Designing a minibinder against bacterial Cmr5

The site on Cmr5, a protein associated with the CRISPR type III-B/RAMP module, posed a problem of mixed chemistry. The target's Leu82, Met83, Tyr85 and Met86 formed a largely hydrophobic helical surface, with a positive charge at Arg90, while Val37 to Gly41 offered a more polar stretch. A 63-residue binder had to cover both without crowding either. All structures and binding effects described here came from computational prediction, and none was measured.

Target sequence: MRTKDQQMAQTAFERVQGRSSGFEEYSSFALAFPSLVHSCGLAQALAFAQAKGRADYLSDLERVLGEDGGGDLCTRSREAELMEYMRLSRRVLMASSWIKRYCQAEGGN

Starting binder: SRETELLKEFAREQFPLVQEQAGLDDDQFQQVIDAGVAKAMKTKEYGKLHQYVKEAVAKLLGQ

Co-folded model of the target and the binder:
């Protein structure tokens, strides 16, 4: 039986494996996203992904989050109460780290 | 106050690059985290926490 973390890893693998054209741009963004959260905070990192037209990345992130991926992440990050904001940020970082890891594996890192 | 301390721990966890990029020692980093968190607890706009910490950095460095 899979843990929640194993489910995130499996979903991230499947989303990255399913990417075709445009993978290099997607991967470049995915590699940078966890650091963007650490340097700008969750709300600004998500807004930046939206502004850069990375709906593809945001959609994959929502899928990797599973049950935690419901609703509009950008809106949630702006409007969340204290405990939800902290929890959401930690879960997004975990999910984004899995996506980054599989992008690195595909790019030969 | 418990919420304040949880948010301070969260900010220290999430924003280590603020310390690195601004060249802050640990005492300065703690000071800007404390200031940013105090403002976030006052405004309740937790998505602006990083912005408040960066404002505190600018004030600390005289910018």
């Amino acid at each position: 039986m899979r843990t929640k973390d194993q489910q995130m890893a499996q979903t991230a693998f499947e989303r990255v494996q399913g990417r075709s054209s445009g993978f290099e741009e997607y991967s470049s963004f995915a590699l940078a996203f966890p650091s963007l959260v650490h340097s700008c905070g969750l709300a600004q990192a998500l807004a930046f992904a939206q502004a850069k037209g990375r709906a593809d990345y945001l959609s994959d992130l929502e899928r990797v989050l599973g049950e935690d991926g419901g609703g509009d992440l950008c809106t949630r990050s702006r409007e969340a109460e204290l405990m939800e904001y902290m929890r959401l940020s930690r879960r997004v970082l975990m999910a984004s780290s899995w996506i980054k890891r599989y992008c690195q594996a595909e790019g030969g890192n | 106050s418990r919420e304040t301390e949880l948010l301070k721990e969260f900010a220290r966890e999430q924003f280590p690059l603020v310390q690195e990029q601004a060249g802050l020692d640990d005492d300065q980093f703690q000071q800007v985290i404390d200031a940013g968190v105090a403002k976030a607890m006052k405004t309740k706009e937790y998505g602006k926490l990083h912005q408040y910490v960066k404002e505190a950095v600018a004030k600390l460095l005289g910018q």

In each round, a script edited the binder, and the result was compared with the incumbent, the best design up to that point.

Round 1. Pro16Ala with Tyr46Asp ranked far worse, leaving the starting design as the incumbent. Pro16, in the binder's first helix, had only grazed the target's His38, whereas Tyr46, in a loop, had rested against the target's Glu81, Leu82 and Tyr85. The variant could not be placed reliably on the target. Trading a ring for a negative charge near that glutamate was a plausible cause, although neither edit was tested alone.

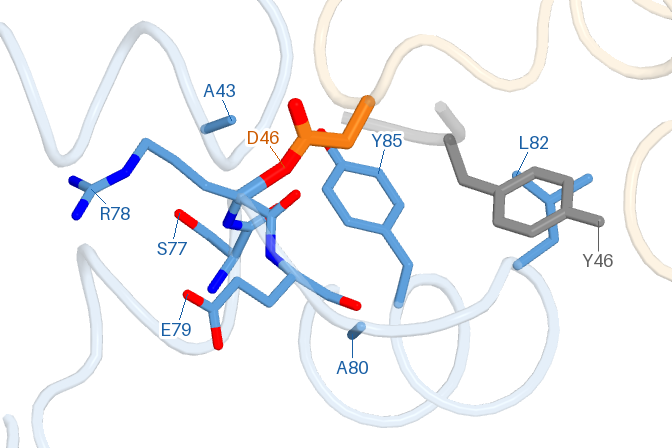
Tyr46Asp near the target's Ala80, Leu82 and Tyr85, with the old side chain gray, the new one orange and target residues blue. In every panel, a dashed line is a polar contact in that particular model; the text counts only contacts that most of the models share.

Round 2. Gln14Leu with Gln51Met ranked about level with the incumbent and was not kept. In the first helix, leucine gave up a hydrogen bond to the target's Ser89, gained contact with its Leu93 and preserved the bond from the binder's backbone to its His38. Position 51, in the third helix, still just brushed the target's Gln44. New hydrophobic contact may have offset the lost polar one.

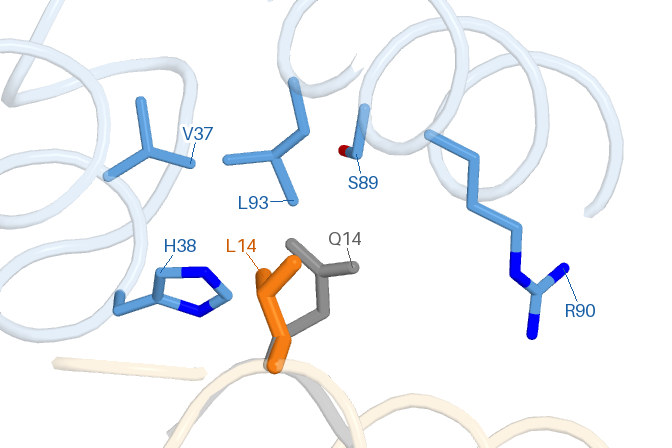
Gln14Leu near the target's His38, Ser89 and Leu93.

Round 3. Leu7Thr with Gly47Val was computed to be unfavorable. The smaller, more polar threonine in the first helix scarcely reached the target's Leu82 and Met86, which leucine had covered. In the loop, valine met the target's Ala43 and Arg78, but the binder's Tyr46 lost contact with the target's Tyr85. Either thinner hydrophobic coverage or a disturbed loop could have been responsible.

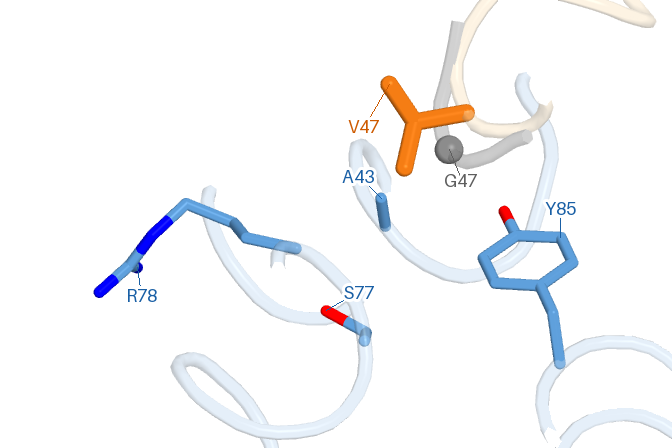
Gly47Val near the target's Ala43, Arg78 and Tyr85.

Round 4. With Glu13Asp and His50Phe, the modelled interface deteriorated. In the first helix, the shorter aspartate lost glutamate's salt bridge to the target's Arg90. In the third, phenylalanine stayed against the target's Ser39 and Cys40 but left its Gly41, and its nonpolar ring could not reproduce histidine's hydrogen bonds to the target backbone. Both edits removed polar interactions, so their costs could not be separated.

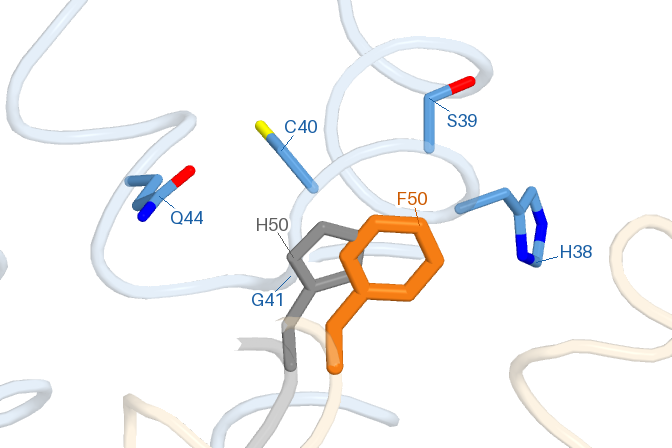
His50Phe near the target's Ser39, Cys40 and Gly41.

Round 5. Leu7Phe with Phe15Leu ranked better, and the pair became part of the incumbent. Phe7 met the same target residues as leucine had, Leu82 and Met86, perhaps covering them more fully with its broad ring. Nearby in the first helix, Leu15 gave up contact with the target's Gly41 and only skimmed its His38, while the binder's Gln14 lost its bond to the target's Ser89. The contacts did not establish which edit helped.

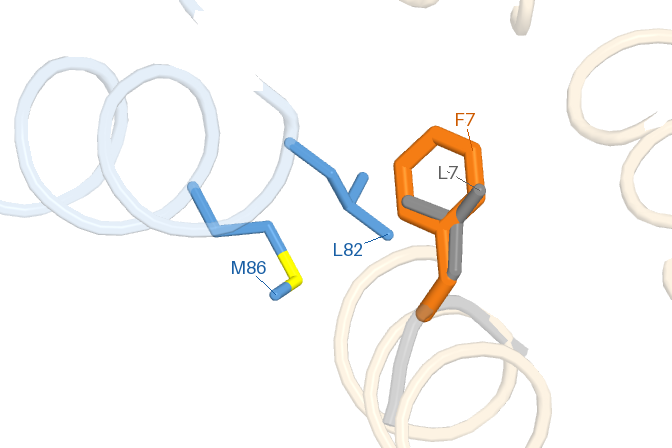
Leu7Phe beside the target's Leu82 and Met86.

Round 6. Glu13Ala with Leu17Met ranked worse. Alanine could form no salt bridge with the target's Arg90 and found no lasting partner. One helical turn along, methionine lay against the target's His38 just as leucine had. The missing charge pair was the likelier explanation, though the edits came together.

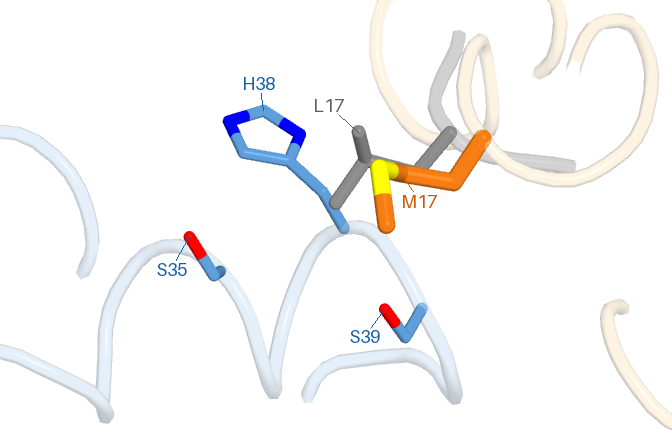
Leu17Met near the target's Ser35, His38 and Ser39.

Round 7. Glu13Lys, made alone, was computed to be unfavorable. The salt bridge to the target's Arg90 gave way to a faint contact with its His38. Lysine had length but the same charge as arginine, and the result suggested that the acidic group mattered.

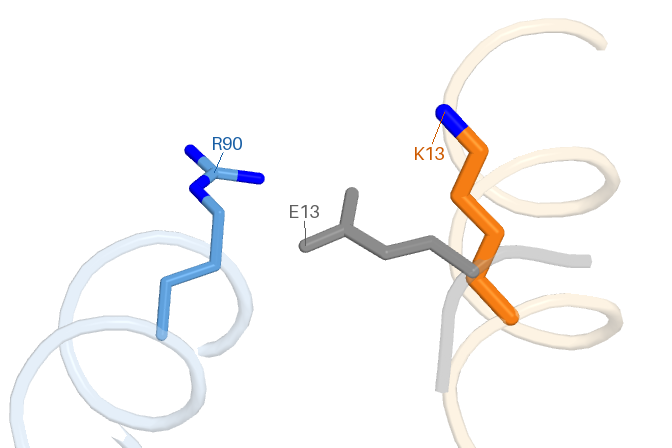
Glu13Lys near the target's Arg90.

Round 8. Phe7Trp with Val18Tyr ranked far worse, and no dependable bound arrangement emerged. Phe7 had covered the target's Leu82 and Met86, while Val18, later in the first helix, had made no consistent contact. Both replacements added bulk and might have crowded the interface or the binder's own fold, but there were no new contacts to judge from.

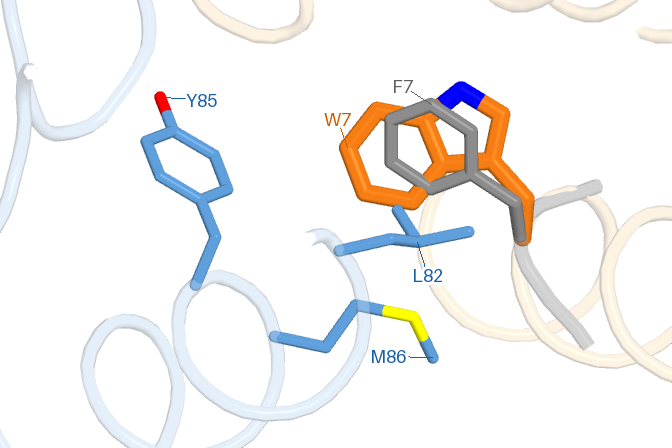
Phe7Trp near the target's Leu82, Tyr85 and Met86.

Round 9. With Glu13Tyr, the modelled interface deteriorated. An aromatic ring can stack against arginine, but this one merely grazed the target's His38, and the salt bridge to its Arg90 was gone. Because lysine and neutral tyrosine each fell short alone, loss of that bridge was a simpler explanation than charge repulsion.

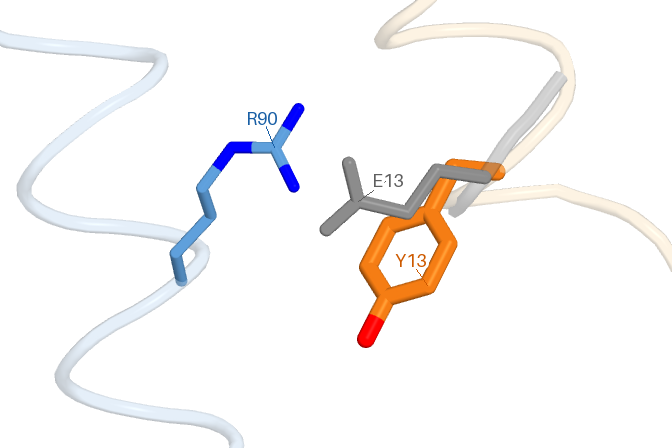
Glu13Tyr near the target's Arg90.

Round 10. Gly47Ser was computed to be favorable and was carried forward. Glycine had made only marginal contact with the target's Ala43 and Tyr85; serine settled against that tyrosine. The binder's His50 also gained a hydrogen bond to the backbone of the target's Val37. A small side chain may have filled a gap and helped seat the adjoining helix, without the bulk of the valine tried earlier.

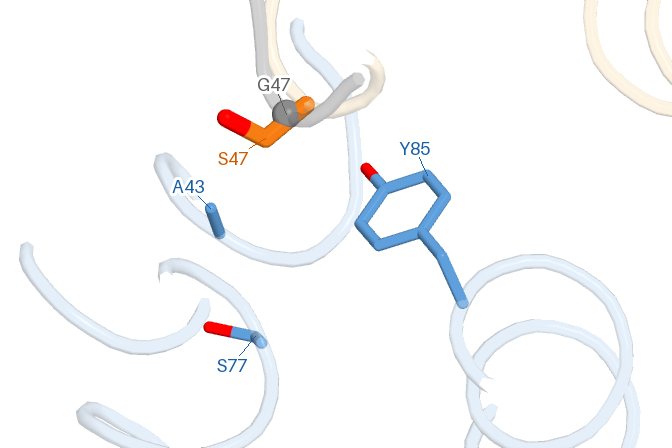
Gly47Ser near the target's Ala43, Ser77 and Tyr85.

Round 11. Gln14Thr with His50Leu ranked far worse. Threonine retained the backbone bond to the target's His38. Leucine, however, lost histidine's hydrogen bonds to the backbone of the target's Val37 and His38, and kept contact only with its Cys40. The binder's Lys54 also lost a bond to the backbone of the target's Ser39, although the binder's Leu17 now touched that serine. The loss of this polar network probably contributed, but threonine's share remained unknown.

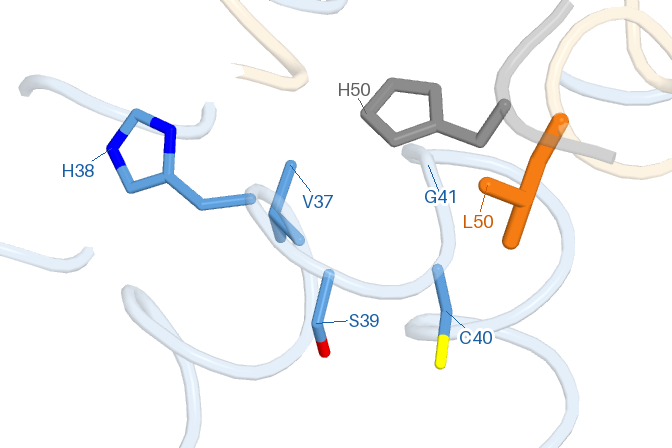
His50Leu beside the target's Val37 to Gly41.

Round 12. Gln14His with Tyr46Trp was computed to be unfavorable. His14 added contacts with the target's Ser89, Arg90 and Leu93. Trp46 bonded to the backbone of the target's Ala80 and stayed against its Leu82 and Tyr85, but left its Glu81. Meanwhile, the binder's Phe10 came away from the target's Tyr85. The larger rings may have gained their new contacts by disturbing a better fit.

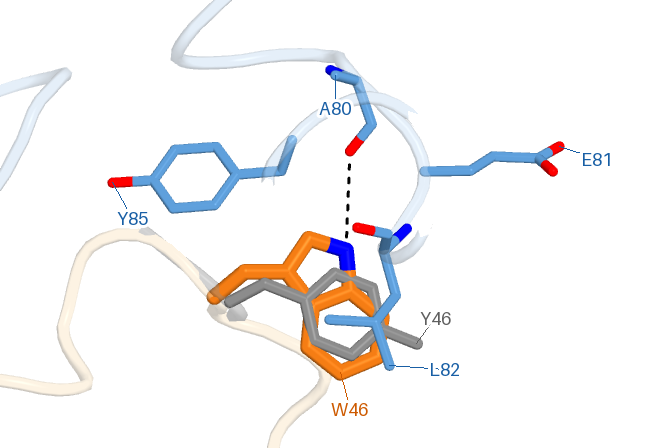
Tyr46Trp near the target's Ala80, Glu81, Leu82 and Tyr85.

Round 13. Phe7Tyr with Glu13Asp ranked worse. Tyrosine preserved the contacts with the target's Leu82 and Met86, though it brought a hydroxyl to a hydrophobic patch. Aspartate again failed to bridge to the target's Arg90, only brushing its His38. The right charge on a shorter side chain appeared insufficient, and tyrosine's own effect was unresolved.

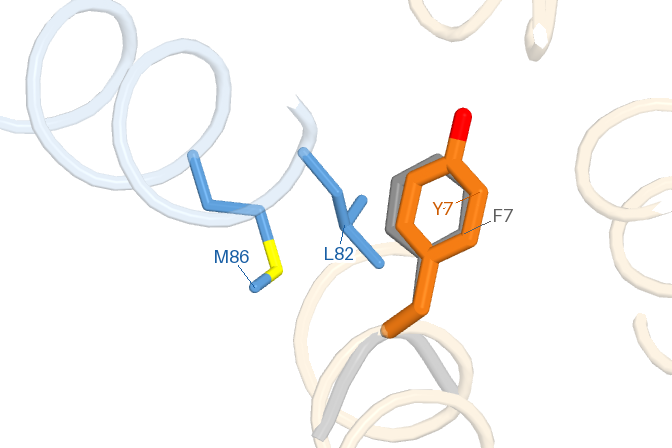
Phe7Tyr beside the target's Leu82 and Met86.

Round 14. Gln14Met left the ranking essentially unchanged, so glutamine stayed. Methionine kept the backbone bond to the target's His38 and reached its Ser89 and Leu93, while the binder's Phe10 lost contact with the target's Arg90. As with leucine earlier, extra hydrophobic contact here brought no predicted gain in binding.

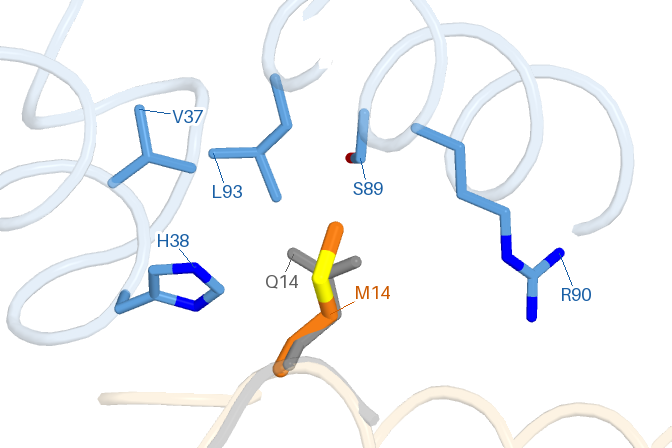
Gln14Met near the target's His38, Ser89 and Leu93.

Round 15. Phe10Trp with Pro16Leu was computed to be roughly neutral and was not adopted. In the first helix, tryptophan kept phenylalanine's contacts with the target's Tyr85, Met86, Ser89 and Arg90, and added a hydrogen bond to the Met86 backbone. Leu16 lost proline's slight touch on the target's His38. Position 10 seemed to have room for a larger ring, unless the two edits masked each other.

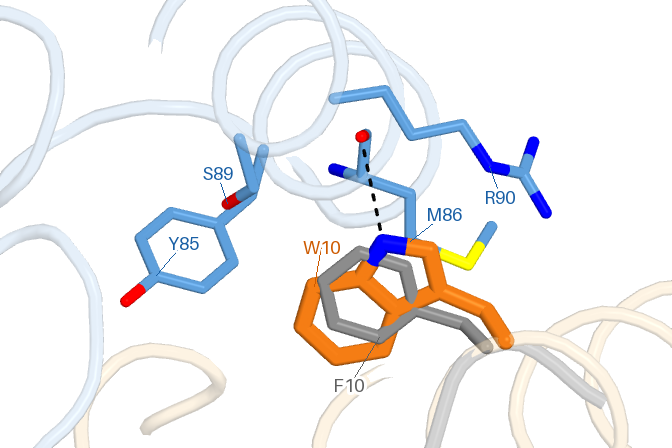
Phe10Trp against the target's Tyr85, Met86, Ser89 and Arg90.

Round 16. With Val57Ile, the modelled interface improved, and the variant became the incumbent. Neither side chain at this position in the third helix made persistent contact with the target, so direct contacts did not explain the gain. The extra carbon might have improved packing within the binder itself.

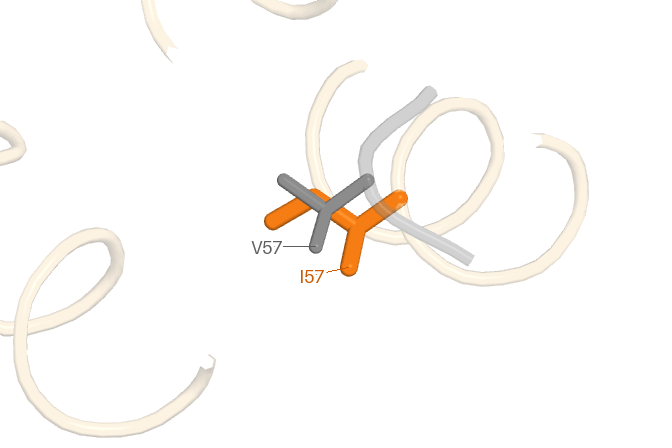
Val57Ile, with no target residue close enough to be drawn.

Round 17. Gln14Tyr with Tyr46Phe ranked far worse. Tyr14 kept its backbone bond and pressed against the target's His38, Arg90 and Leu93. Phe46 retained contact with the target's Glu81 and Leu82 and also met its Tyr85. However, the binder's His50 lost its bond to the backbone of the target's Val37. A bulky ring at 14 may have shifted the binder, although removal of the hydroxyl at 46 could also have mattered.

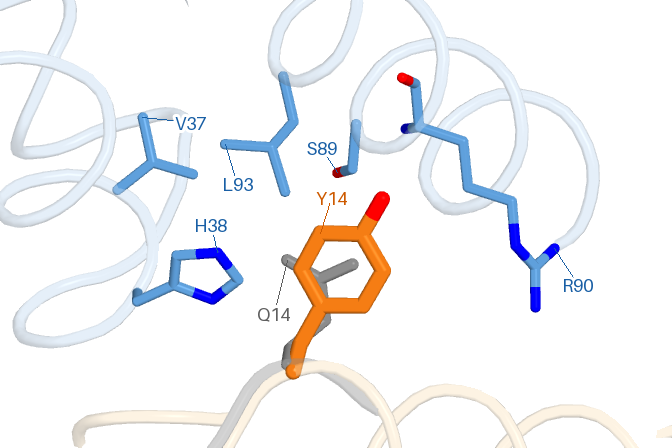
Gln14Tyr near the target's His38, Arg90 and Leu93.

Round 18. With Phe10Ile and Gln14Ile, the modelled interface deteriorated sharply. Ile10 kept the target's Met86 and Arg90 but lost its Tyr85 and Ser89; Ile14 retained the backbone bond and reached that serine. The binder's Leu6, Leu15 and Pro16 gained contacts with the target's Met86, Cys40 and His38, respectively. Yet the binder's His50 lost its bonds to the target's Val37 and His38 and its contact with Ser39. Such widespread changes suggested that the binder had shifted, with neither edit singled out.

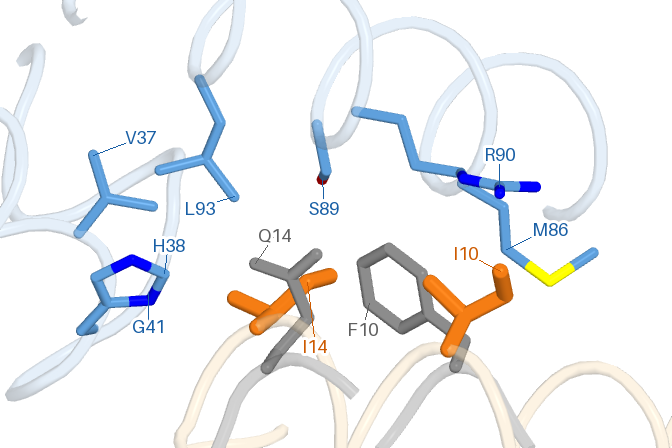
Phe10Ile and Gln14Ile near the target's His38, Met86, Ser89 and Arg90.

Round 19. Leu17Val ranked about the same, and leucine was retained. The shorter valine only skimmed the target's His38 and Ser39, where leucine had rested against the histidine. That contact apparently contributed little to predicted binding.

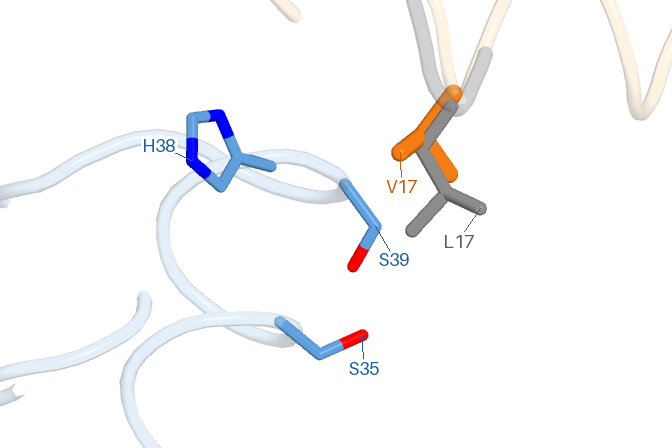
Leu17Val near the target's Ser35, His38 and Ser39.

The best design overall came from round 16 and carried Leu7Phe, Phe15Leu, Gly47Ser and Val57Ile. It ranked far better than the start, and its interface was predicted with confidence.

Final binder: SRETELFKEFAREQLPLVQEQAGLDDDQFQQVIDAGVAKAMKTKEYSKLHQYVKEAIAKLLGQ

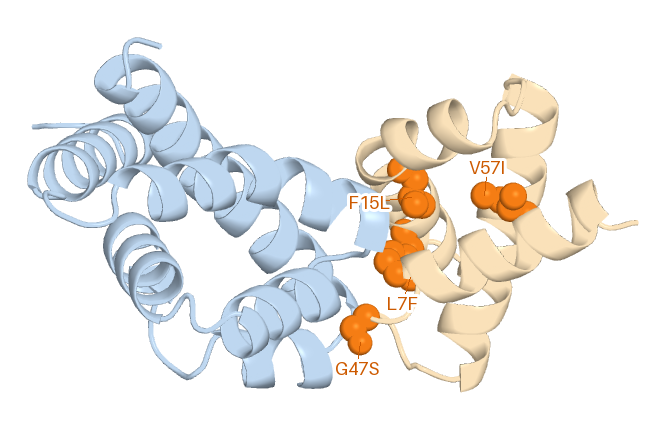
The final complex, with the target pale blue, the binder pale orange and the side chains changed from the start as orange spheres.

Against this target, the predictions favored hydrophobic coverage flanked by well-placed polar groups. The binder's Phe7 and Phe10 covered the target surface around Leu82, Tyr85 and Met86, supported by binder residues Glu3, Leu6, Met41 and Tyr46. Position 10 appeared to suit a broad aromatic ring, and position 47 a small serine against the target's Tyr85. Position 13 called for glutamate, with both the charge and the reach to pair with the target's Arg90. The binder's His50, assisted by Lys54, supplied hydrogen bonds to the target backbone from Val37 to Ser39. Isoleucine was preferred to valine at binder position 57, away from the interface, while position 14 tolerated methionine or leucine, and position 17 valine, without gain.

The predictions argued most directly against replacing Glu13. On the weaker evidence of paired edits, they also discouraged nonpolar replacements for His50, threonine or tryptophan at 7, rings or β-branched side chains at 14, and changes to Tyr46. Added contacts were not favored when they came at the expense of the binder's hydrogen bonds to the target backbone.